Client: The target is a Streptococcus 5'-deoxynucleotidase: MADNYRTPQELLSFFKELEWLKTVKRQNKTFDNGRHENSAEHSWQLAIMSQFLMVYFPEPVNMERVMTMLLLHDVGEIHAGDTSAFDEEGKTTSYEREWLSVQRTFGKLPNDLRQFALEHWQEFELGNSAEARYARVIDALAPLMNHFFIAEENENPSGLTKTQVLARKAFIAEESQPLWELTQYLIDASVKKGLYLDV

The starting design is a 76-residue minibinder: MRLLTPAEMDGFLIRHFYRRDPDLYDMIVAHRGTPGYRRFRDQLLERQRRAGSPDVLLAMSQAEYRRRFEEALAAA

Predicted complex (target, then binder):
């Protein structure tokens, strides 16, 4: 079968781009002296979690697609900050910034590999396949779990409430009752740890 | 990619704005099941139908989503 890339060297430019994902800081911390989690290790953790939580998702899923989507889903963050948006437009144009960013990063791939990467990234963004819905549940669950493990007791500078966090995660109940129960467990445990107000 | 059904549109809006616009996510959750929300959803279903693809949903800006949602709520 014809190969649309001629040599492995053609992939080096794309692999170099992935180094930048390791520099994208997330709000969650790690056990490593309180440093911020980066987006590459976030994506790695989600891929691992998806393998072990799949039995709790009620629809069969292709795990190769799930893991690929999770590993690629935040690649758009690499160049999304290149626009110097000072105002609220940053919130209103985040997909557009990430779309331009993935065109740049995936654009370094040969045509068929670029389309493969774009297809998986867009499938996650559209979110309607069983694989994408499962991946989205994992993506929403992991930050809650990590925050519960890592935050200090009574650390709630934003004044988040249990009600706000439940509402933010409530879509998980529509996708998987067992994973929603895990979500509720983590929220309740986080409230007991003082991470959210009990209202 | 095939066109989203109404139920798939409900899911898309929740999952998309969970990532892209937490304030709009909260408003959508608060208004689900209302006529204003259904008008908003139906307009989006029509847009993808006219475009022949759900890709139009990903191309629409957050500001445009917010304007359309607010207009649909106000039309009651």
């Amino acid at each position: 079968m014809a190969d649309n890339y001629r040599t492995p060297q053609e992939l080096l430019s794309f692999f170099k781009e992935l180094e930048w994902l390791k520099t994208v800081k997330r709000q969650n911390k790690t056990f490593d002296n309180g440093r911020h989690e980066n987006s590459a290790e976030h994506s790695w953790q989600l891929a691992i979690m998806s393998q072990f939580l799949m039995v709790y998702f009620p629809e069969p899923v292709n795990m190769e697609r799930v893991m690929t989507m999770l590993l690629l889903h935040d690649v758009g963050e690499i160049h999304a900050g290149d626009t110097s948006a000072f105002d609220e437009e940053g919130k209103t144009t985040s997909y557009e910034r990430e779309w331009l960013s993935v065109q740049r990063t995936f654009g370094k791939l040969p045509n068929d590999l670029r389309q493969f990467a774009l297809e998986h990234w867009q499938e996650f963004e559209l979110g309607n396949s069983a694989e994408a819905r499962y991946a989205r549940v994992i993506d929403a669950l992991a930050p809650l779990m990590n925050h519960f493990f890592i935050a200090e007791e009574n650390e709630n500078p934003s004044g988040l409430t249990k009600t706000q966090v439940l509402a933010r995660k409530a879509f998980i109940a529509e996708e998987s009752q067992p994973l929603w129960e895990l979500t509720q467990y983590l929220i309740d445990a986080s409230v007991k740890k003082g991470l959210y107000l009990d209202v | 990619m095939r066109l989203l059904t109404p139920a798939e549109m409900d899911g898309f809006l929740i999952r998309h704005f969970y990532r892209r616009d937490p304030d709009l996510y909260d408003m959508i959750v608060a208004h689900r099941g209302t006529p204003g929300y259904r008008r908003f959803r139906d307009q989006l279903l029509e847009r993808q139908r006219r475009a022949g693809s759900p890709d139009v949903l990903l191309a629409m800006s957050q500001a445009e989503y917010r304007r359309r949602f607010e207009e649909a709520l106000a039309a009651a």

Where does it sit?

Consultant: On a mostly helical site, which includes the target's acidic D74, E98 and E125, basic R136 and R168, and hydrophobic Y95, L126 and F171. All structures and binding changes here come from a model's predictions, not from measurements.

Client: What do the binder swaps I14V and S61K do?

Consultant: I14, in helix 1, rests against target F171, while loop residue S61 has no steady partner. Predicted affinity increases. V14 still meets F171, and K61 hydrogen-bonds to the target's K91 backbone, touches T93 and forms a salt bridge with E96. Lysine's reach and charge probably help. This variant becomes the template, the best design so far, on which further swaps are made.

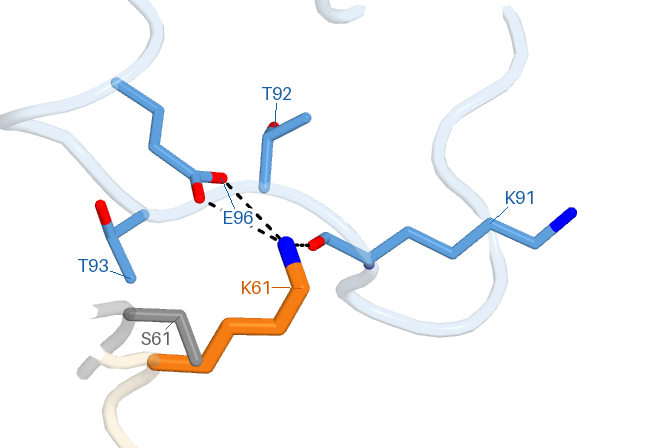
S61K near target K91, T92, T93 and E96, with the old side chain gray, the new one orange and target residues blue. Here and below, any dashes link polar atoms that lie close in one sampled model; a bond that most other predictions lack is treated as absent in the text.

Client: What about F12Y, D26E and K61S?

Consultant: F12 lies against target L126, while D26 and K61 pair with target R168 and E96. By the model, this variant is less likely to bind. Y12 keeps its contact, but E26 and S61 only graze the target, so the lost salt bridges are plausible causes.

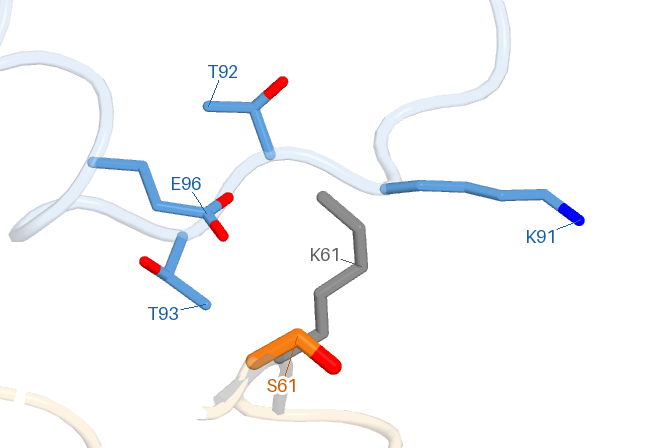
K61S beside target K91, T92, T93 and E96.

Client: And E8Y with R15L?

Consultant: E8 brushes target N128. R15 hydrogen-bonds to target G127, N128 and R136 and pairs with E175. Predicted affinity drops sharply, and the model cannot place the binder reliably. Leucine cannot replace arginine's polar side-chain bonds, which may matter, though neither swap is isolated.

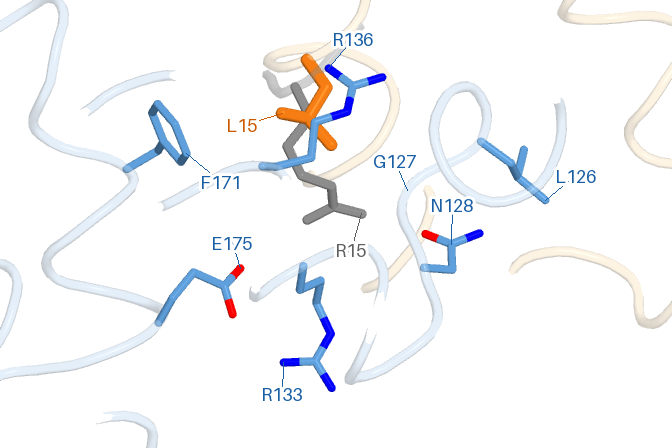
R15L, overlaid on the template's pose, near target G127, N128, R136 and E175.

Client: How do R20M and R32E fare?

Consultant: R20 forms salt bridges with target E98 and E125 and contacts S94 and Y95; R32 pairs with target E174. Binding becomes far less likely in the model, with no dependable arrangement. Presumably methionine forfeits polar bonds, while E32 may repel E174.

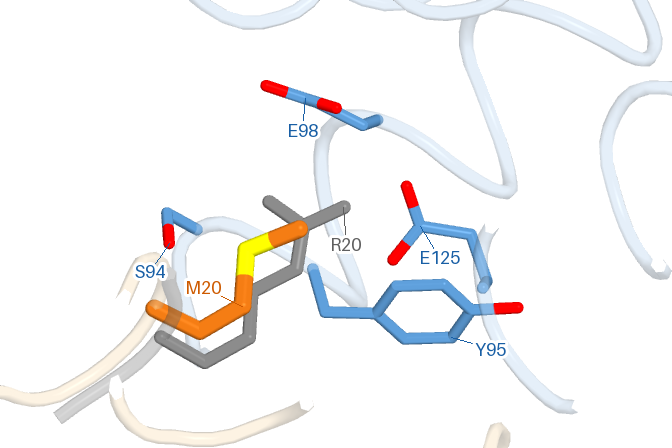
R20M among target S94, Y95, E98 and E125.

Client: What happens with V14L, R19M and Y25F?

Consultant: V14 touches target F171, R19 bridges to target D74, E125 and D139, and Y25 hydrogen-bonds to the target backbone at A167 and R168. There is a large decrease in predicted affinity. The new contacts are uncertain, but losing R19's charge or Y25's hydroxyl could explain it.

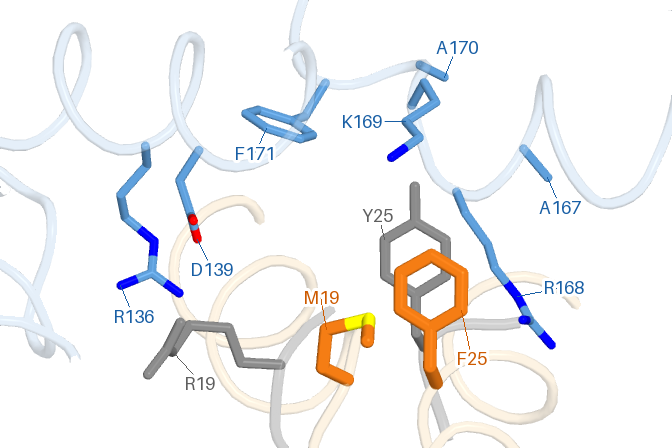
R19M and Y25F with target R136, D139, A167 and R168.

Client: And Y18Q, R32L and L58P?

Consultant: Y18 sits against target A140, R168 and F171 and hydrogen-bonds to K169. R32 pairs with target E174, and L58 meets target Y95 and E125. The model finds this variant much less likely to bind and settles on no placement. Proline may disrupt helix 4, and leucine cannot form a salt bridge.

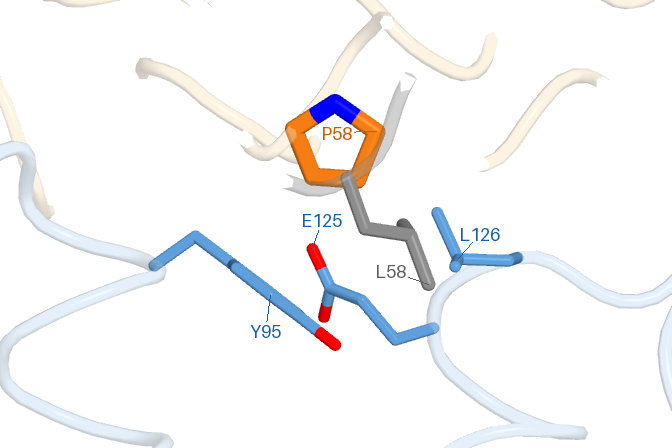
L58P near target Y95, E125 and L126.

Client: What of V14A, Y18T and L58N?

Consultant: V14 and Y18 share target F171, and L58 leans on target Y95. Predicted affinity falls steeply, leaving no trustworthy pose. All three swaps remove hydrophobic surface, a possible shared cause.

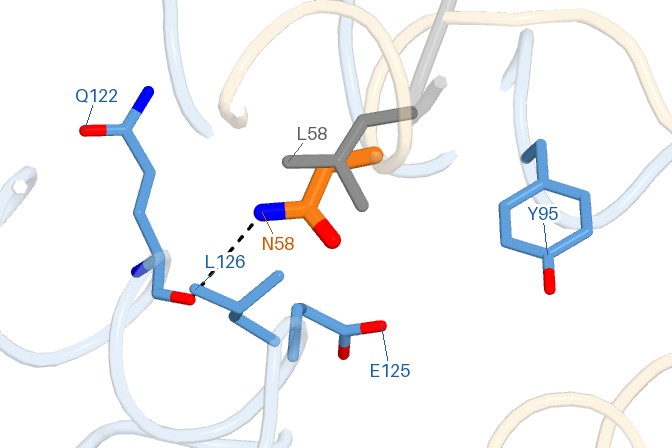
L58N beside target Y95, Q122, E125 and L126.

Client: How about R20Q and A59D?

Consultant: R20 pairs with target E98 and E125, while A59 skims target Y95 and E96. This variant is far less likely to bind, by the model, and its position is unresolved. Glutamine may fall short of arginine's partners, and aspartate may be repelled by E96.

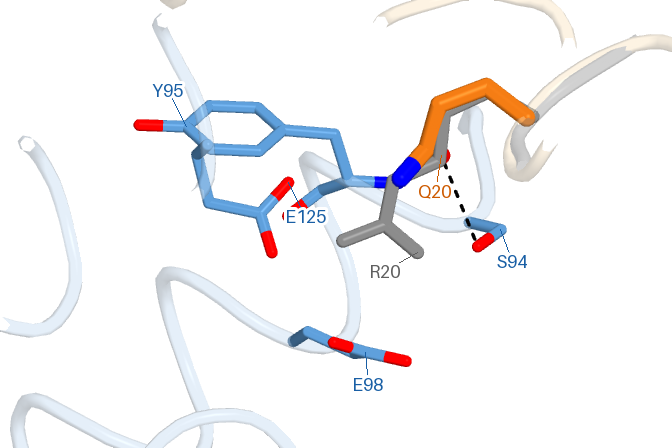
R20Q with target S94, Y95, E98 and E125.

Client: And H16Q with K61Q?

Consultant: H16 grazes target R136; K61 engages target K91, T93 and E96. Predicted affinity decreases greatly, with no reliable structure to inspect. Glutamine cannot keep the E96 salt bridge, but designs with S61 still dock, so H16Q may contribute.

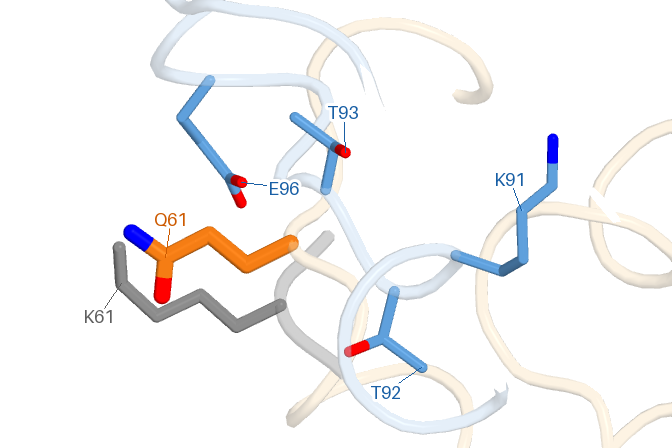
K61Q near target K91, T92, T93 and E96.

Client: What do P22L, V29T and R68L do?

Consultant: P22, in helix 2, lightly touches target R168, and the other two have no steady target contact. Predicted affinity increases greatly, making this the new template. L22 now lies against R168, while T29 and L68 stay off the interface. Elsewhere, binder Y18 loses R168, and binder R19 trades D139 for the H73 backbone. Leucine may suit both the helix and the nonpolar stem of R168, though the swaps cannot be credited separately.

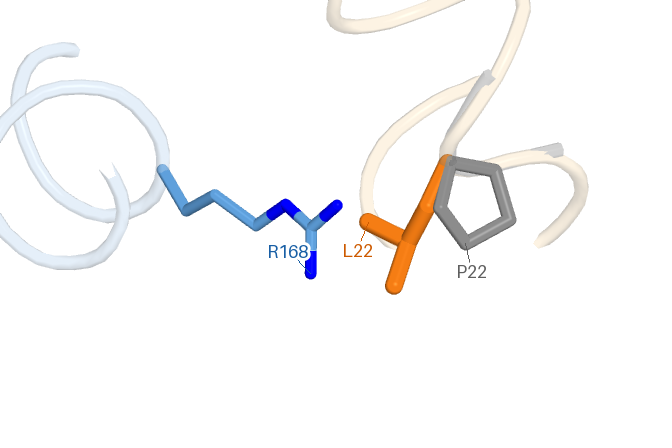
P22L beside target R168.

Client: What about A7E and H16R?

Consultant: A7 has no steady partner, and H16 only brushes target R136. The model rates binding much less likely. E7 stays off the target, R16 reaches target Y95, and binder R19 loses its H73 and E98 bonds while regaining D139. The added arginine may disturb R19's network.

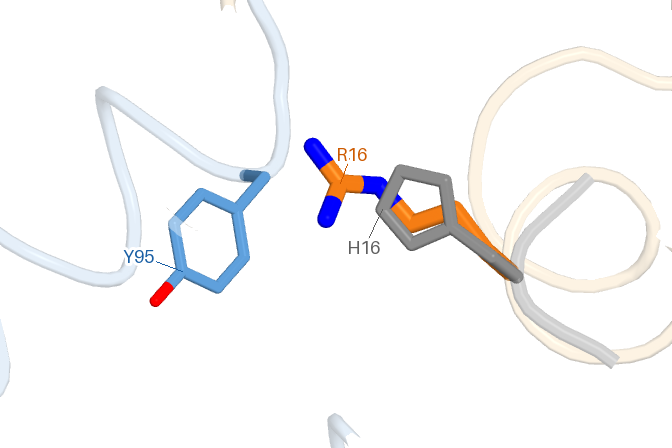
H16R beside target Y95.

Client: And L4W, I28V and D55K?

Consultant: L4 rests on target N128, I28 makes no steady contact, and D55 scarcely reaches target Q122. Predicted affinity rises, and all three swaps join the template. W4 spans target L126 and N128, K55 hydrogen-bonds to Q122 and lies along L126, and V28 stays uninvolved. The larger side chains probably cover this patch better.

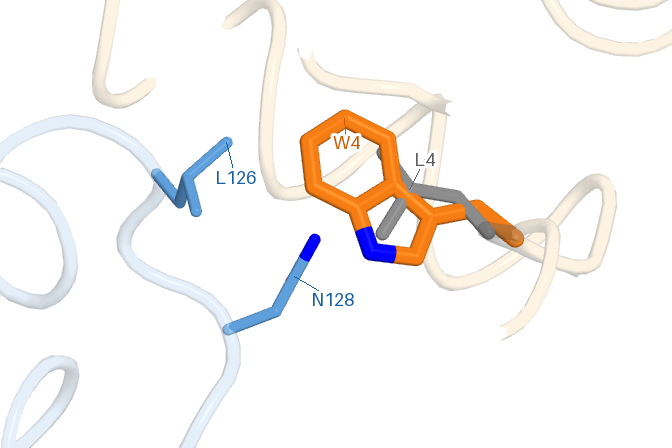
L4W with target L126 and N128.

Client: How do W4L, Y18Q and R20Y fare?

Consultant: W4 covers target L126 and N128, Y18 contacts target A140, K169 and F171, and R20 engages target S94, Y95, E98 and E125. Predicted affinity is about unchanged, so the template stays. L4 and Q18 lose contacts, but Y20 keeps arginine's partners, hydrogen-bonding to both glutamates. The binder also shifts, bringing its M1 against target E119, Q122 and E123. Gains may offset losses, and position 20 apparently can do without a charge here.

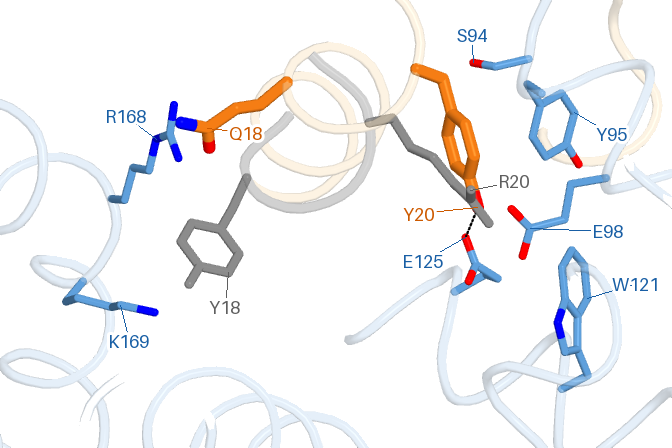
R20Y and Y18Q with target S94, Y95, E98, E125, R168 and K169.

Client: What happens with E8S, R19L and L58V?

Consultant: E8's backbone bonds to target N128, R19 pairs with target D74, E98 and E125, and L58 nestles among target Y95, Q122, E125 and L126. Predicted affinity plunges, and no convincing pose emerges. As with R19M, a nonpolar residue facing the acidic cluster is a likely cause, though other swaps accompany both.

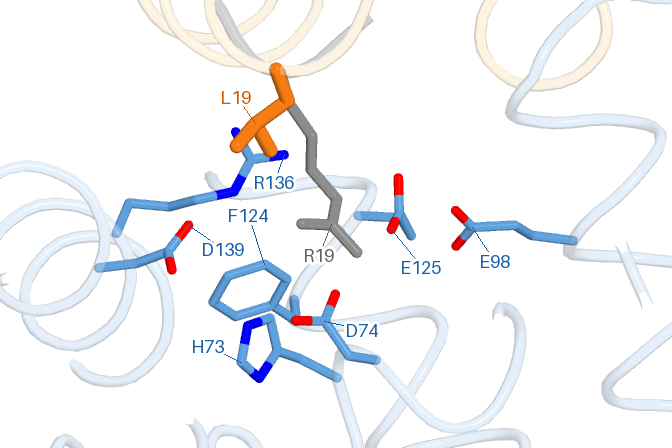
R19L, overlaid on the template's pose, near target D74, E98, E125 and D139.

Client: And E8Y with R20K?

Consultant: E8 has that backbone bond to target N128, and R20 holds target S94 and Y95 as well as the glutamates. By the model, binding is far less likely. Y8 hydrogen-bonds to target G127 and N128. K20 keeps both salt bridges but loses S94 and Y95, while binder R15 and R19 also lose bonds. Charge alone seems insufficient at position 20, although E8Y, present in an earlier large decrease too, may share the blame.

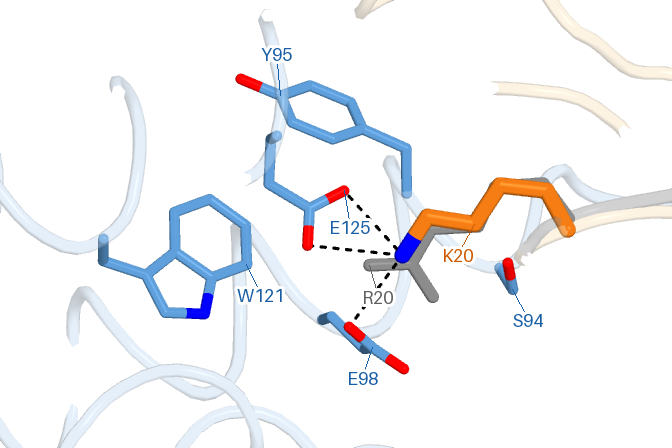
R20K among target S94, Y95, E98, W121 and E125.

Client: Which design is best overall?

Consultant: The template carrying L4W, I14V, P22L, I28V, V29T, D55K, S61K and R68L. Its interface is confidently modelled, and its predicted affinity is far above the starting design's: MRLWTPAEMDGFLVRHFYRRDLDLYDMVTAHRGTPGYRRFRDQLLERQRRAGSPKVLLAMKQAEYRRLFEEALAAA

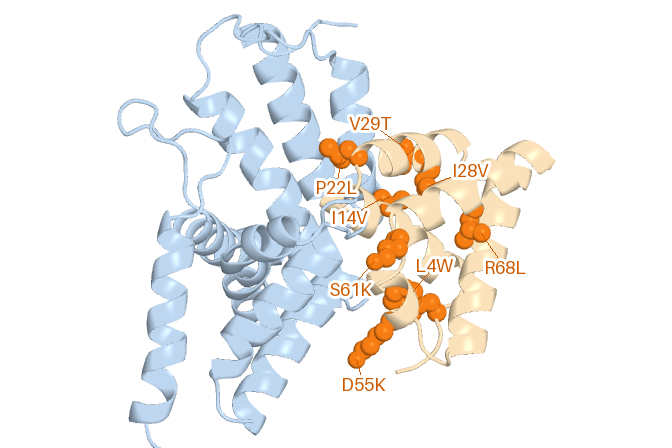
The final complex, with the target pale blue, the binder pale orange and side chains that differ from the start as orange spheres.

Client: What does this target want from a binder?

Consultant: The predictions favor arginines on helix 1: R15 for the target's G127, N128 and E175, and R19 for its acidic cluster. Position 20 seems to need a side chain that reaches target S94 and Y95 while bonding to E98 and E125, as arginine does and tyrosine can.

Around these, they favor binder D26, R32 and K61 opposite the complementary charges of target R168, E174 and E96. They also favor bulky or long side chains near target L126 (binder W4, K55 and L58), along with binder L22 and the Y25 hydroxyl beside target R168.

They disfavor variants with nonpolar residues at 15 or 19, methionine, glutamine or lysine at 20, a replacement for H16, or proline or smaller side chains at 58. Because the swaps come in groups, each preference remains an inference.